# Mutating a minibinder against nicotinic acid mononucleotide adenyltransferase

The target is nicotinic acid mononucleotide adenyltransferase from Allomuricauda eckloniae, possibly a single domain of it. Its site consists of strands and neighbouring loops, where lysines border aromatic, aliphatic and polar side chains.

Target sequence: MQLEMKRSLLIISLSLISFTTKAQDSNTYIQNDAAMFSNRYIFNSDGTFKHFFITDDGQVWYGRGNYFNKGKYRTLYFKDADTTMNEYNGWRIHYETNFQRVLVKKGYGFKSFEKNSNTGKPGVRLKKTAPN

Starting binder, 94 residues: GLELTDELRAEIAEFVAADKEAVLADEAIDAEEREFRLVFARELDGKDVLVQGVLTALKDGTRVTGEITVTDGDEELRFRVVMIDDDIELTQLN

Predicted structure:
Amino acid sequence: MQLEMKRSLLIISLSLISFTTKAQDSNTYIQNDAAMFSNRYIFNSDGTFKHFFITDDGQVWYGRGNYFNKGKYRTLYFKDADTTMNEYNGWRIHYETNFQRVLVKKGYGFKSFEKNSNTGKPGVRLKKTAPN
Amino acid sequence: GLELTDELRAEIAEFVAADKEAVLADEAIDAEEREFRLVFARELDGKDVLVQGVLTALKDGTRVTGEITVTDGDEELRFRVVMIDDDIELTQLN
Repeated sequence: MQLEMKRSLLIISLSLISFTTKAQDSNTYIQNDAAMFSNRYIFNSDGTFKHFFITDDGQVWYGRGNYFNKGKYRTLYFKDADTTMNEYNGWRIHYETNFQRVLVKKGYGFKSFEKNSNTGKPGVRLKKTAPN
Repeated sequence: GLELTDELRAEIAEFVAADKEAVLADEAIDAEEREFRLVFARELDGKDVLVQGVLTALKDGTRVTGEITVTDGDEELRFRVVMIDDDIELTQLN
């Protein structure tokens, strides 16, 4: 049984076709109402992204991959772990790999269906931060 | 509540068929069973609904099987997918 490699190769191909028409600015989005954690998405103009979920007690989840937009929807494809990065500020990384998320544009930010650590239920609002 | 409408069922069938064709057309893949991921979202009755899952297509294109979920963020429905020759069957698991 072949895993997501086949789908990922196809998706990457389609994303590259869409991306070659223009570059996009880098943008960072955070969960503003986060308590005892941080939840941050960084979207790069080359169609890649990084995601960090970090708790106050030092647990780090890190994901990366490619994204593309269709209308108000931004689809994120989380790829394989970065084998060259094992720690973040001395803390062990729990890699987020081999799944997807869809973000829905809402005003100047996004809504996601991920579990909200404040409520224990799906639904997170992400707000844009100032550009680098 | 969240329910699988005929309109959403038809759209799921369209995405499954299209993604099946795409994974089978990939010349780099030469496996008898070809796994692919389904993901899309849409607005239904003022709410955003996410459909996602992992499916497997036979090389000859005659069958797709797997599981999907449908959620609006409050409720989640889970379905087994079986598609045989363009006919899709979605069986609710919860």

All structures here are computer models, and their effects on binding are calculated rather than measured. Each variant is made from, and compared with, the best design so far, called the reference.

## R37D and E43I

Problem: What happens to predicted binding in the R37D/E43I variant?

Solution: It likely goes down. On the binder's first strand, R37 hydrogen-bonds to the backbone of target N98, and E43 forms a salt bridge with target K72. Aspartate cannot donate that bond, and isoleucine has no charge. Either loss could matter, but the variant has no reliable modelled pose.

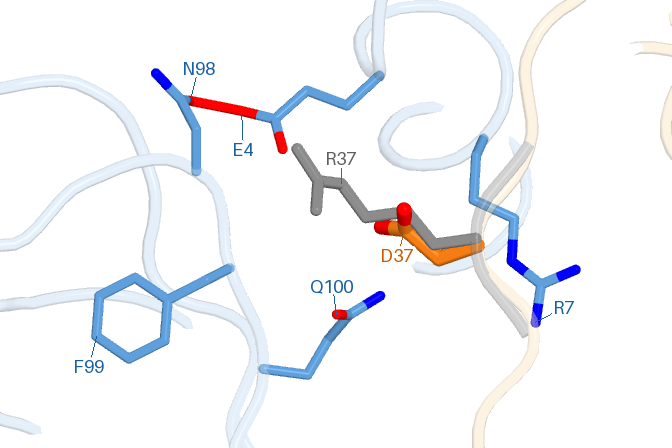
R37D overlaid on the reference pose, with the old side chain gray, the new one orange, and target residues including N98 and Q100 blue. The close-ups each come from a single predicted structure, whose polar contacts are dashed; the text counts only contacts that most of the models share.

## R37K and R42M

Problem: How do R37K and R42M affect computed affinity?

Solution: Predicted affinity increases. Binder K37 keeps arginine's charge and contacts and adds a hydrogen bond to target N98. The pose shifts, and the backbone of binder M42, also on the first strand, bonds to target Y73. Either mutation could be responsible, and both enter the reference.

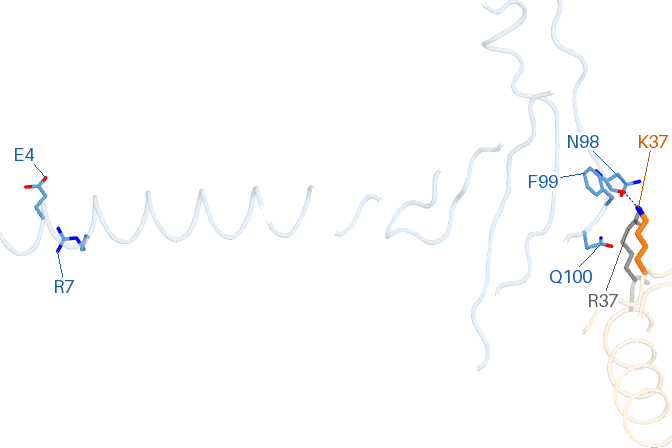
R37K beside target N98, F99 and Q100.

## M42G and D48R

Problem: How would you characterise the modelled effect of M42G and D48R?

Solution: Very unfavourable: predicted binding suffers greatly. D48, on the binder's second strand, bridges target K72 and K106 and hydrogen-bonds to target Y73. Arginine probably repels those lysines, while glycine may loosen the first strand. No dependable pose emerges.

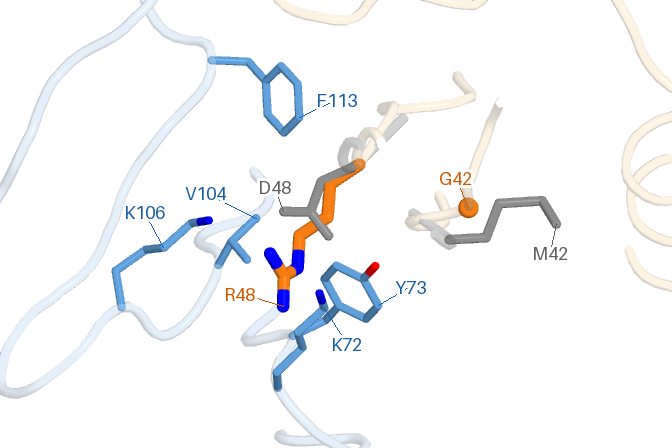
D48R and M42G overlaid on the reference pose near target K72, Y73 and K106.

## K37M and D48A

Problem: What happens to predicted binding with K37M and D48A?

Solution: It likely falls sharply. Methionine cannot supply lysine's hydrogen bonds to target N98, and alanine cannot pair with the target's lysines. These explanations are inferred, since the binder's placement is uncertain.

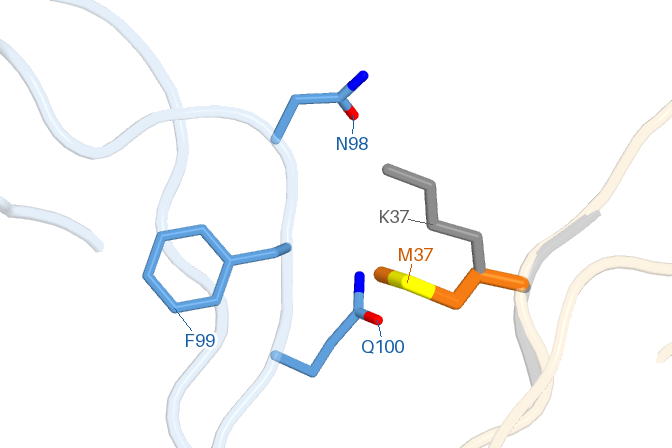
K37M overlaid on the reference pose near target N98, F99 and Q100.

## G73W and R78E

Problem: How do G73W and R78E affect computed affinity?

Solution: Predicted affinity increases greatly. Binder G73, in a loop, only grazes the target, whereas tryptophan lies against target V104, K111, S112, F113, P122 and G123. Binder V39 also gains contact with target T75. Burying the broad ring probably drives the gain, as position 78, on the binder's fourth strand, makes no lasting contact. Both mutations are carried forward.

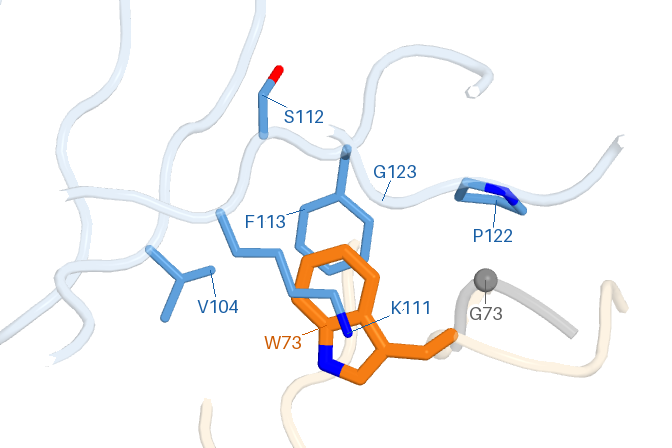
G73W among target V104, K111, F113 and P122.

## K37R and V49I

Problem: How would you characterise the modelled effect of K37R and V49I?

Solution: Neutral: predicted binding is essentially unaltered. Arginine, long and positive like lysine, retains the contacts with target Q100 and the N98 backbone. Binder position 49, on the second strand, merely brushes target F113 with either residue. The reference stands.

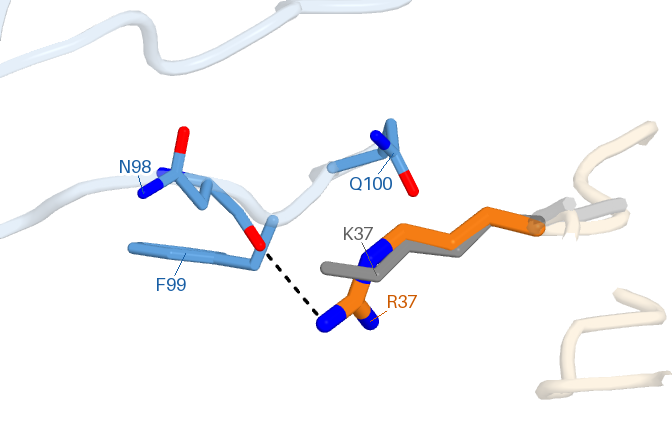
K37R beside target N98, F99 and Q100.

## D48A and L50I

Problem: What happens to predicted binding with D48A and L50I?

Solution: It likely drops steeply. Alanine removes the charge facing target K72 and K106. Binder L50 rests against target V102 and F113, where isoleucine's different branching may fit less well. Without a trustworthy pose, both explanations remain tentative.

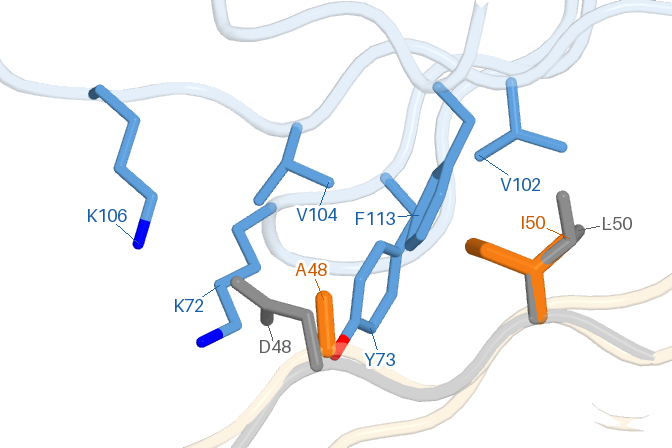
D48A and L50I overlaid on the reference pose near target K72, V102, K106 and F113.

## D48T and V49R

Problem: How do D48T and V49R affect computed affinity?

Solution: Predicted affinity decreases greatly. Binder T48 touches target F113 but loses aspartate's salt bridges and its bond to target Y73. Binder V39 and M42 lose contacts too. Since binder R49 stays peripheral, the missing carboxylate is the likelier cause.

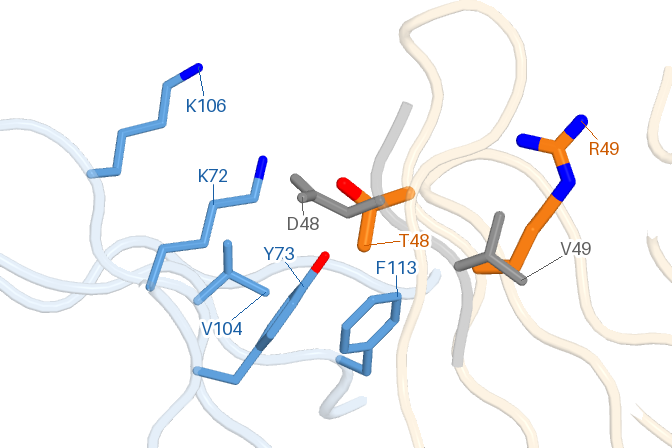
D48T and V49R near target K72, Y73, K106 and F113.

## V39Y and D72A

Problem: How would you characterise the modelled effect of V39Y and D72A?

Solution: Unfavourable: predicted binding suffers. On the binder's first strand, tyrosine gains hydrogen bonds to the backbone of target Q100 and V102 but gives up valine's packing against target T75 and Y77. Binder K37 also leaves target Q100, so the ring may be too bulky. Removing the charge of binder D72, a peripheral loop residue, could also contribute.

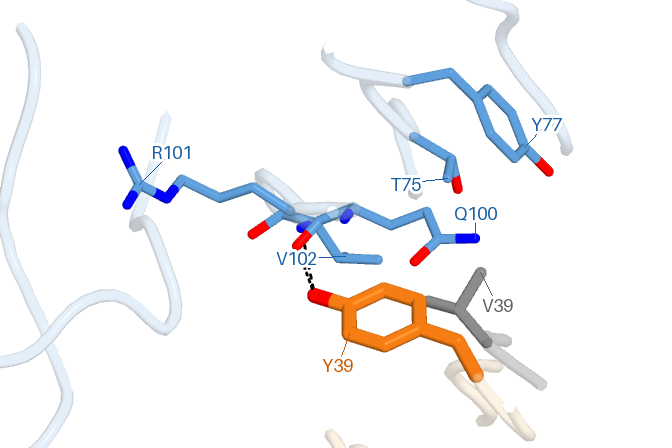
V39Y among target T75, Y77, Q100 and V102.

## K37R and M42F

Problem: What happens to predicted binding with K37R and M42F?

Solution: It likely stays put. Arginine preserves the contacts with target N98 and Q100. Binder position 42 bonds to target Y73 through its backbone, which may explain why phenylalanine can replace methionine. Neither mutation is kept.

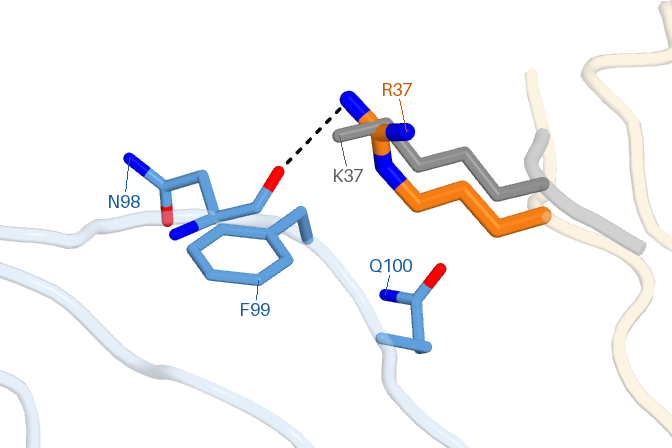
K37R near target N98, F99 and Q100.

## D48L and D74N

Problem: How do D48L and D74N affect computed affinity?

Solution: Predicted affinity decreases greatly, and no reliable pose is found. Leucine resembles aspartate in shape but cannot form salt bridges with target K72 and K106. Binder D74, in a loop, only skims target K121, so neutralising it probably matters less.

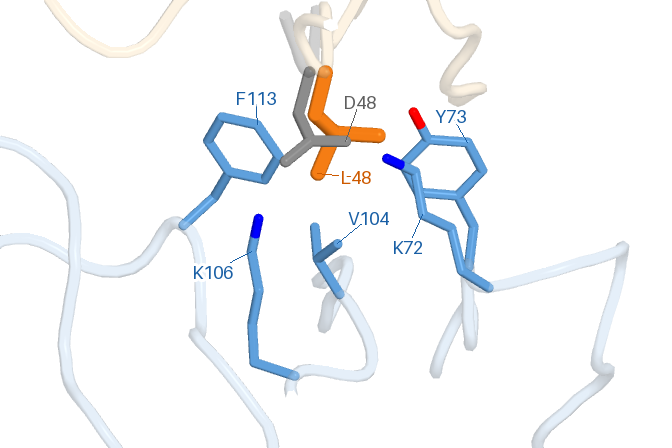
D48L overlaid on the reference pose near target K72, Y73 and K106.

## D48T and W73I

Problem: How would you characterise the modelled effect of D48T and W73I?

Solution: Very unfavourable: predicted binding suffers heavily. Threonine lacks the charge that suits the target's lysines, and isoleucine probably cannot cover the patch around target F113 as tryptophan does. The variant cannot be placed with confidence.

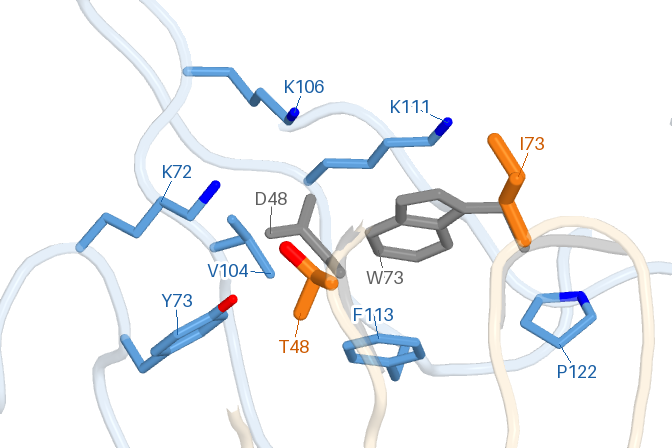
D48T and W73I overlaid on the reference pose near target K72, K106 and F113.

## M42F and L50M

Problem: What happens to predicted binding with M42F and L50M?

Solution: It likely stays about level. Binder F42 keeps the backbone bond to target Y73, and flexible, hydrophobic M50 takes over leucine's contacts with target V102 and F113. The pose shifts and binder T71 meets target F113, without clear net benefit. The reference is unchanged.

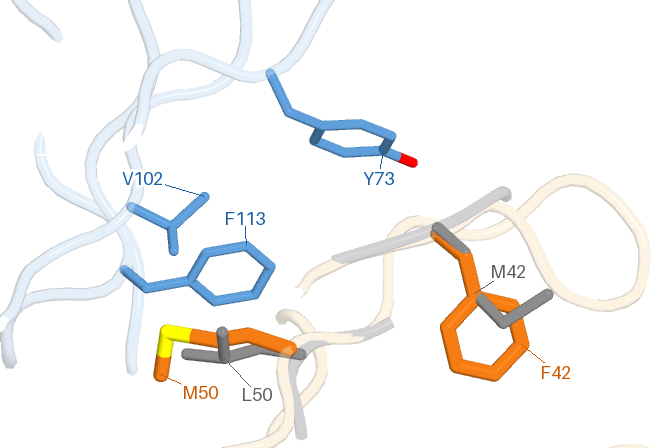
L50M and M42F beside target Y73, V102 and F113.

## F15H and V54T

Problem: How do F15H and V54T affect computed affinity?

Solution: Predicted affinity increases. F15, in the binder's first helix, hardly reaches target K70, and neither H15 nor second-strand T54 makes a lasting contact. Elsewhere, binder T71 gains target F113 while binder W73 loses target P122. The contacts do not clearly explain the improvement. Both mutations join the reference.

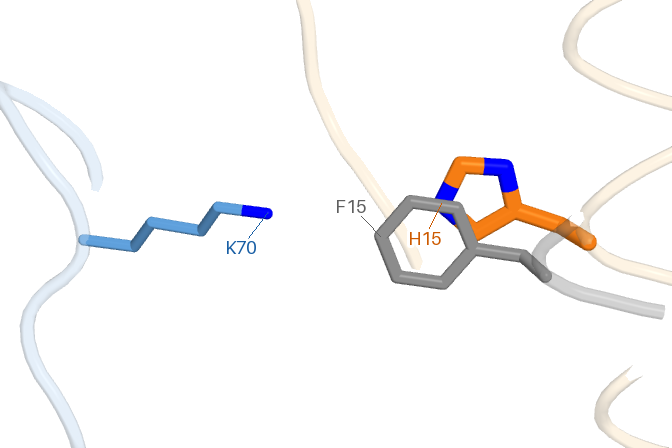
F15H near target K70.

## K37T and D72V

Problem: How would you characterise the modelled effect of K37T and D72V?

Solution: Unfavourable: predicted binding suffers. Binder K37 lies against target Q100, which the shorter threonine scarcely reaches, and binder Q52 loses its bond to that residue's backbone. Lost reach may be the cause, though D72V also removes a loop charge.

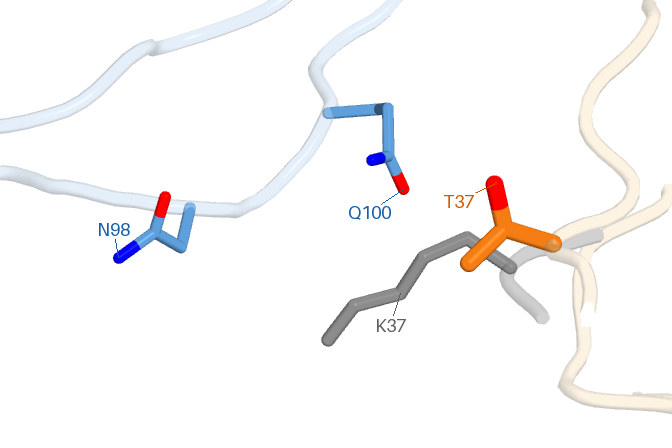
K37T beside target N98 and Q100.

## K37L and D72K

Problem: What happens to predicted binding with K37L and D72K?

Solution: It likely falls sharply. Leucine touches target F99 and Q100, but binder Q52 loses its hydrogen bond and binder V39 leaves target T75 and Y77. Binder K72 makes no stable contact, although its reversed charge may be unwelcome near this lysine-rich site.

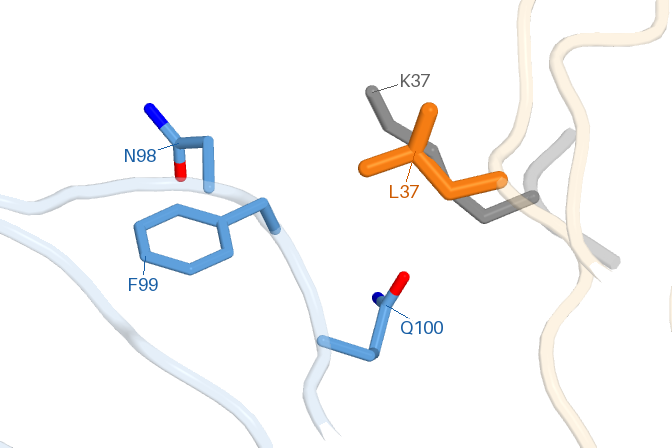
K37L beside target N98, F99 and Q100.

## A41K and D74L

Problem: How do A41K and D74L affect computed affinity?

Solution: Predicted affinity decreases greatly, with no dependable pose. Small A41, on the binder's first strand, sits against target Y73. Lysine may crowd that ring and repel target K72. D74L also removes a negative charge near target K121, so the cause may be shared.

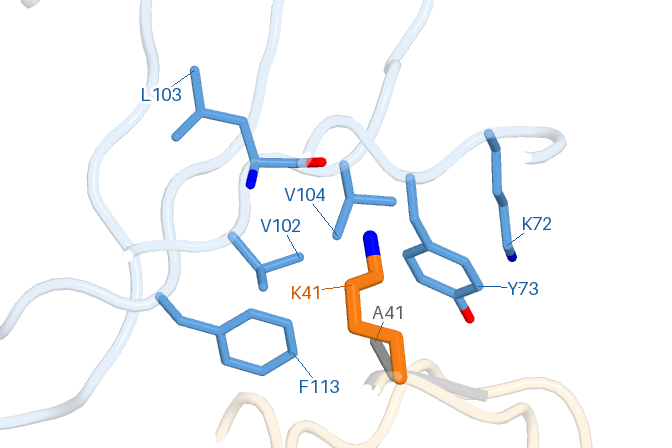
A41K overlaid on the reference pose near target K72, Y73 and V104.

## T56S and W73G

Problem: How would you characterise the modelled effect of T56S and W73G?

Solution: Very unfavourable: predicted binding suffers greatly. Glycine gives up tryptophan's broad packing around target F113, and binder V39 and T71 lose contact with target T75 and P122 respectively. Binder position 56, on the second strand, makes no lasting contact. Because binder E78 is still present, this supports tryptophan as the source of the earlier gain.

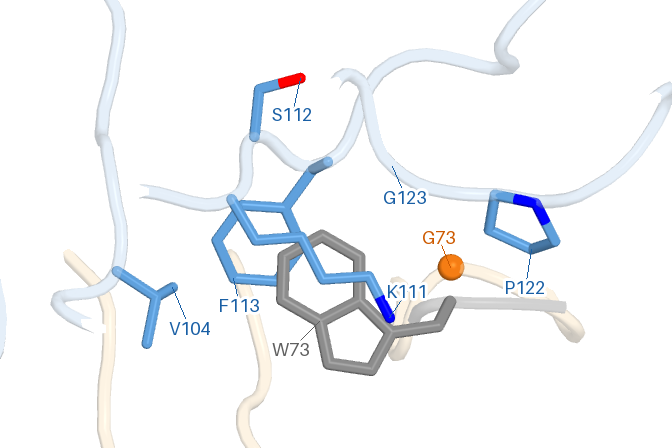
W73G among target V104, K111, F113 and P122.

## The resulting design

The best design carries F15H, R37K, R42M, V54T, G73W and R78E, and is predicted to bind far better than the starting binder.

Final sequence: GLELTDELRAEIAEHVAADKEAVLADEAIDAEEREFKLVFAMELDGKDVLVQGTLTALKDGTRVTGEITVTDWDEELEFRVVMIDDDIELTQLN

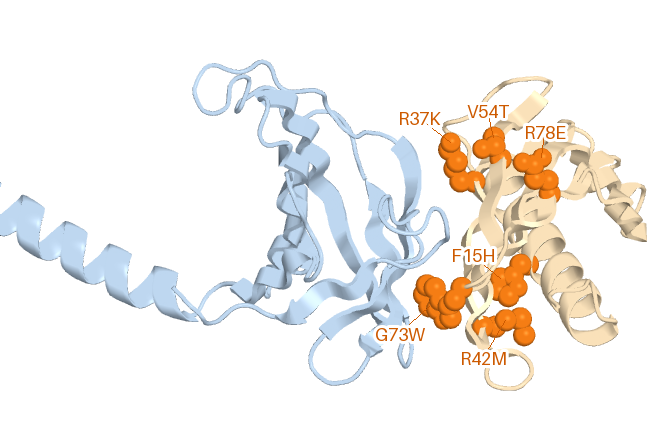
The final complex, with the target pale blue, the binder pale orange and side chains that differ from the start as orange spheres.

## What this target wants

The predictions favour aspartate at binder position 48, paired with target K72 and K106, and tryptophan at binder position 73, covering the patch around target F113. Every variant replacing either fares far worse, although each carries a second mutation.

Along the binder's first strand, they favour lysine or arginine at 37 beside target Q100, compact residues at 39 and 41, and glutamate at 43 facing target K72. Binder position 42 bonds through its backbone and accepts methionine or phenylalanine. Binder position 50 suits leucine or methionine against target V102 and F113, while binder Q52 and T71 add a hydrogen bond and packing respectively.

The models argue against removing the charge at binder position 48, shrinking 73, or enlarging 39 and 41. More tentatively, they favour keeping binder D72 and D74 acidic near this lysine-rich surface.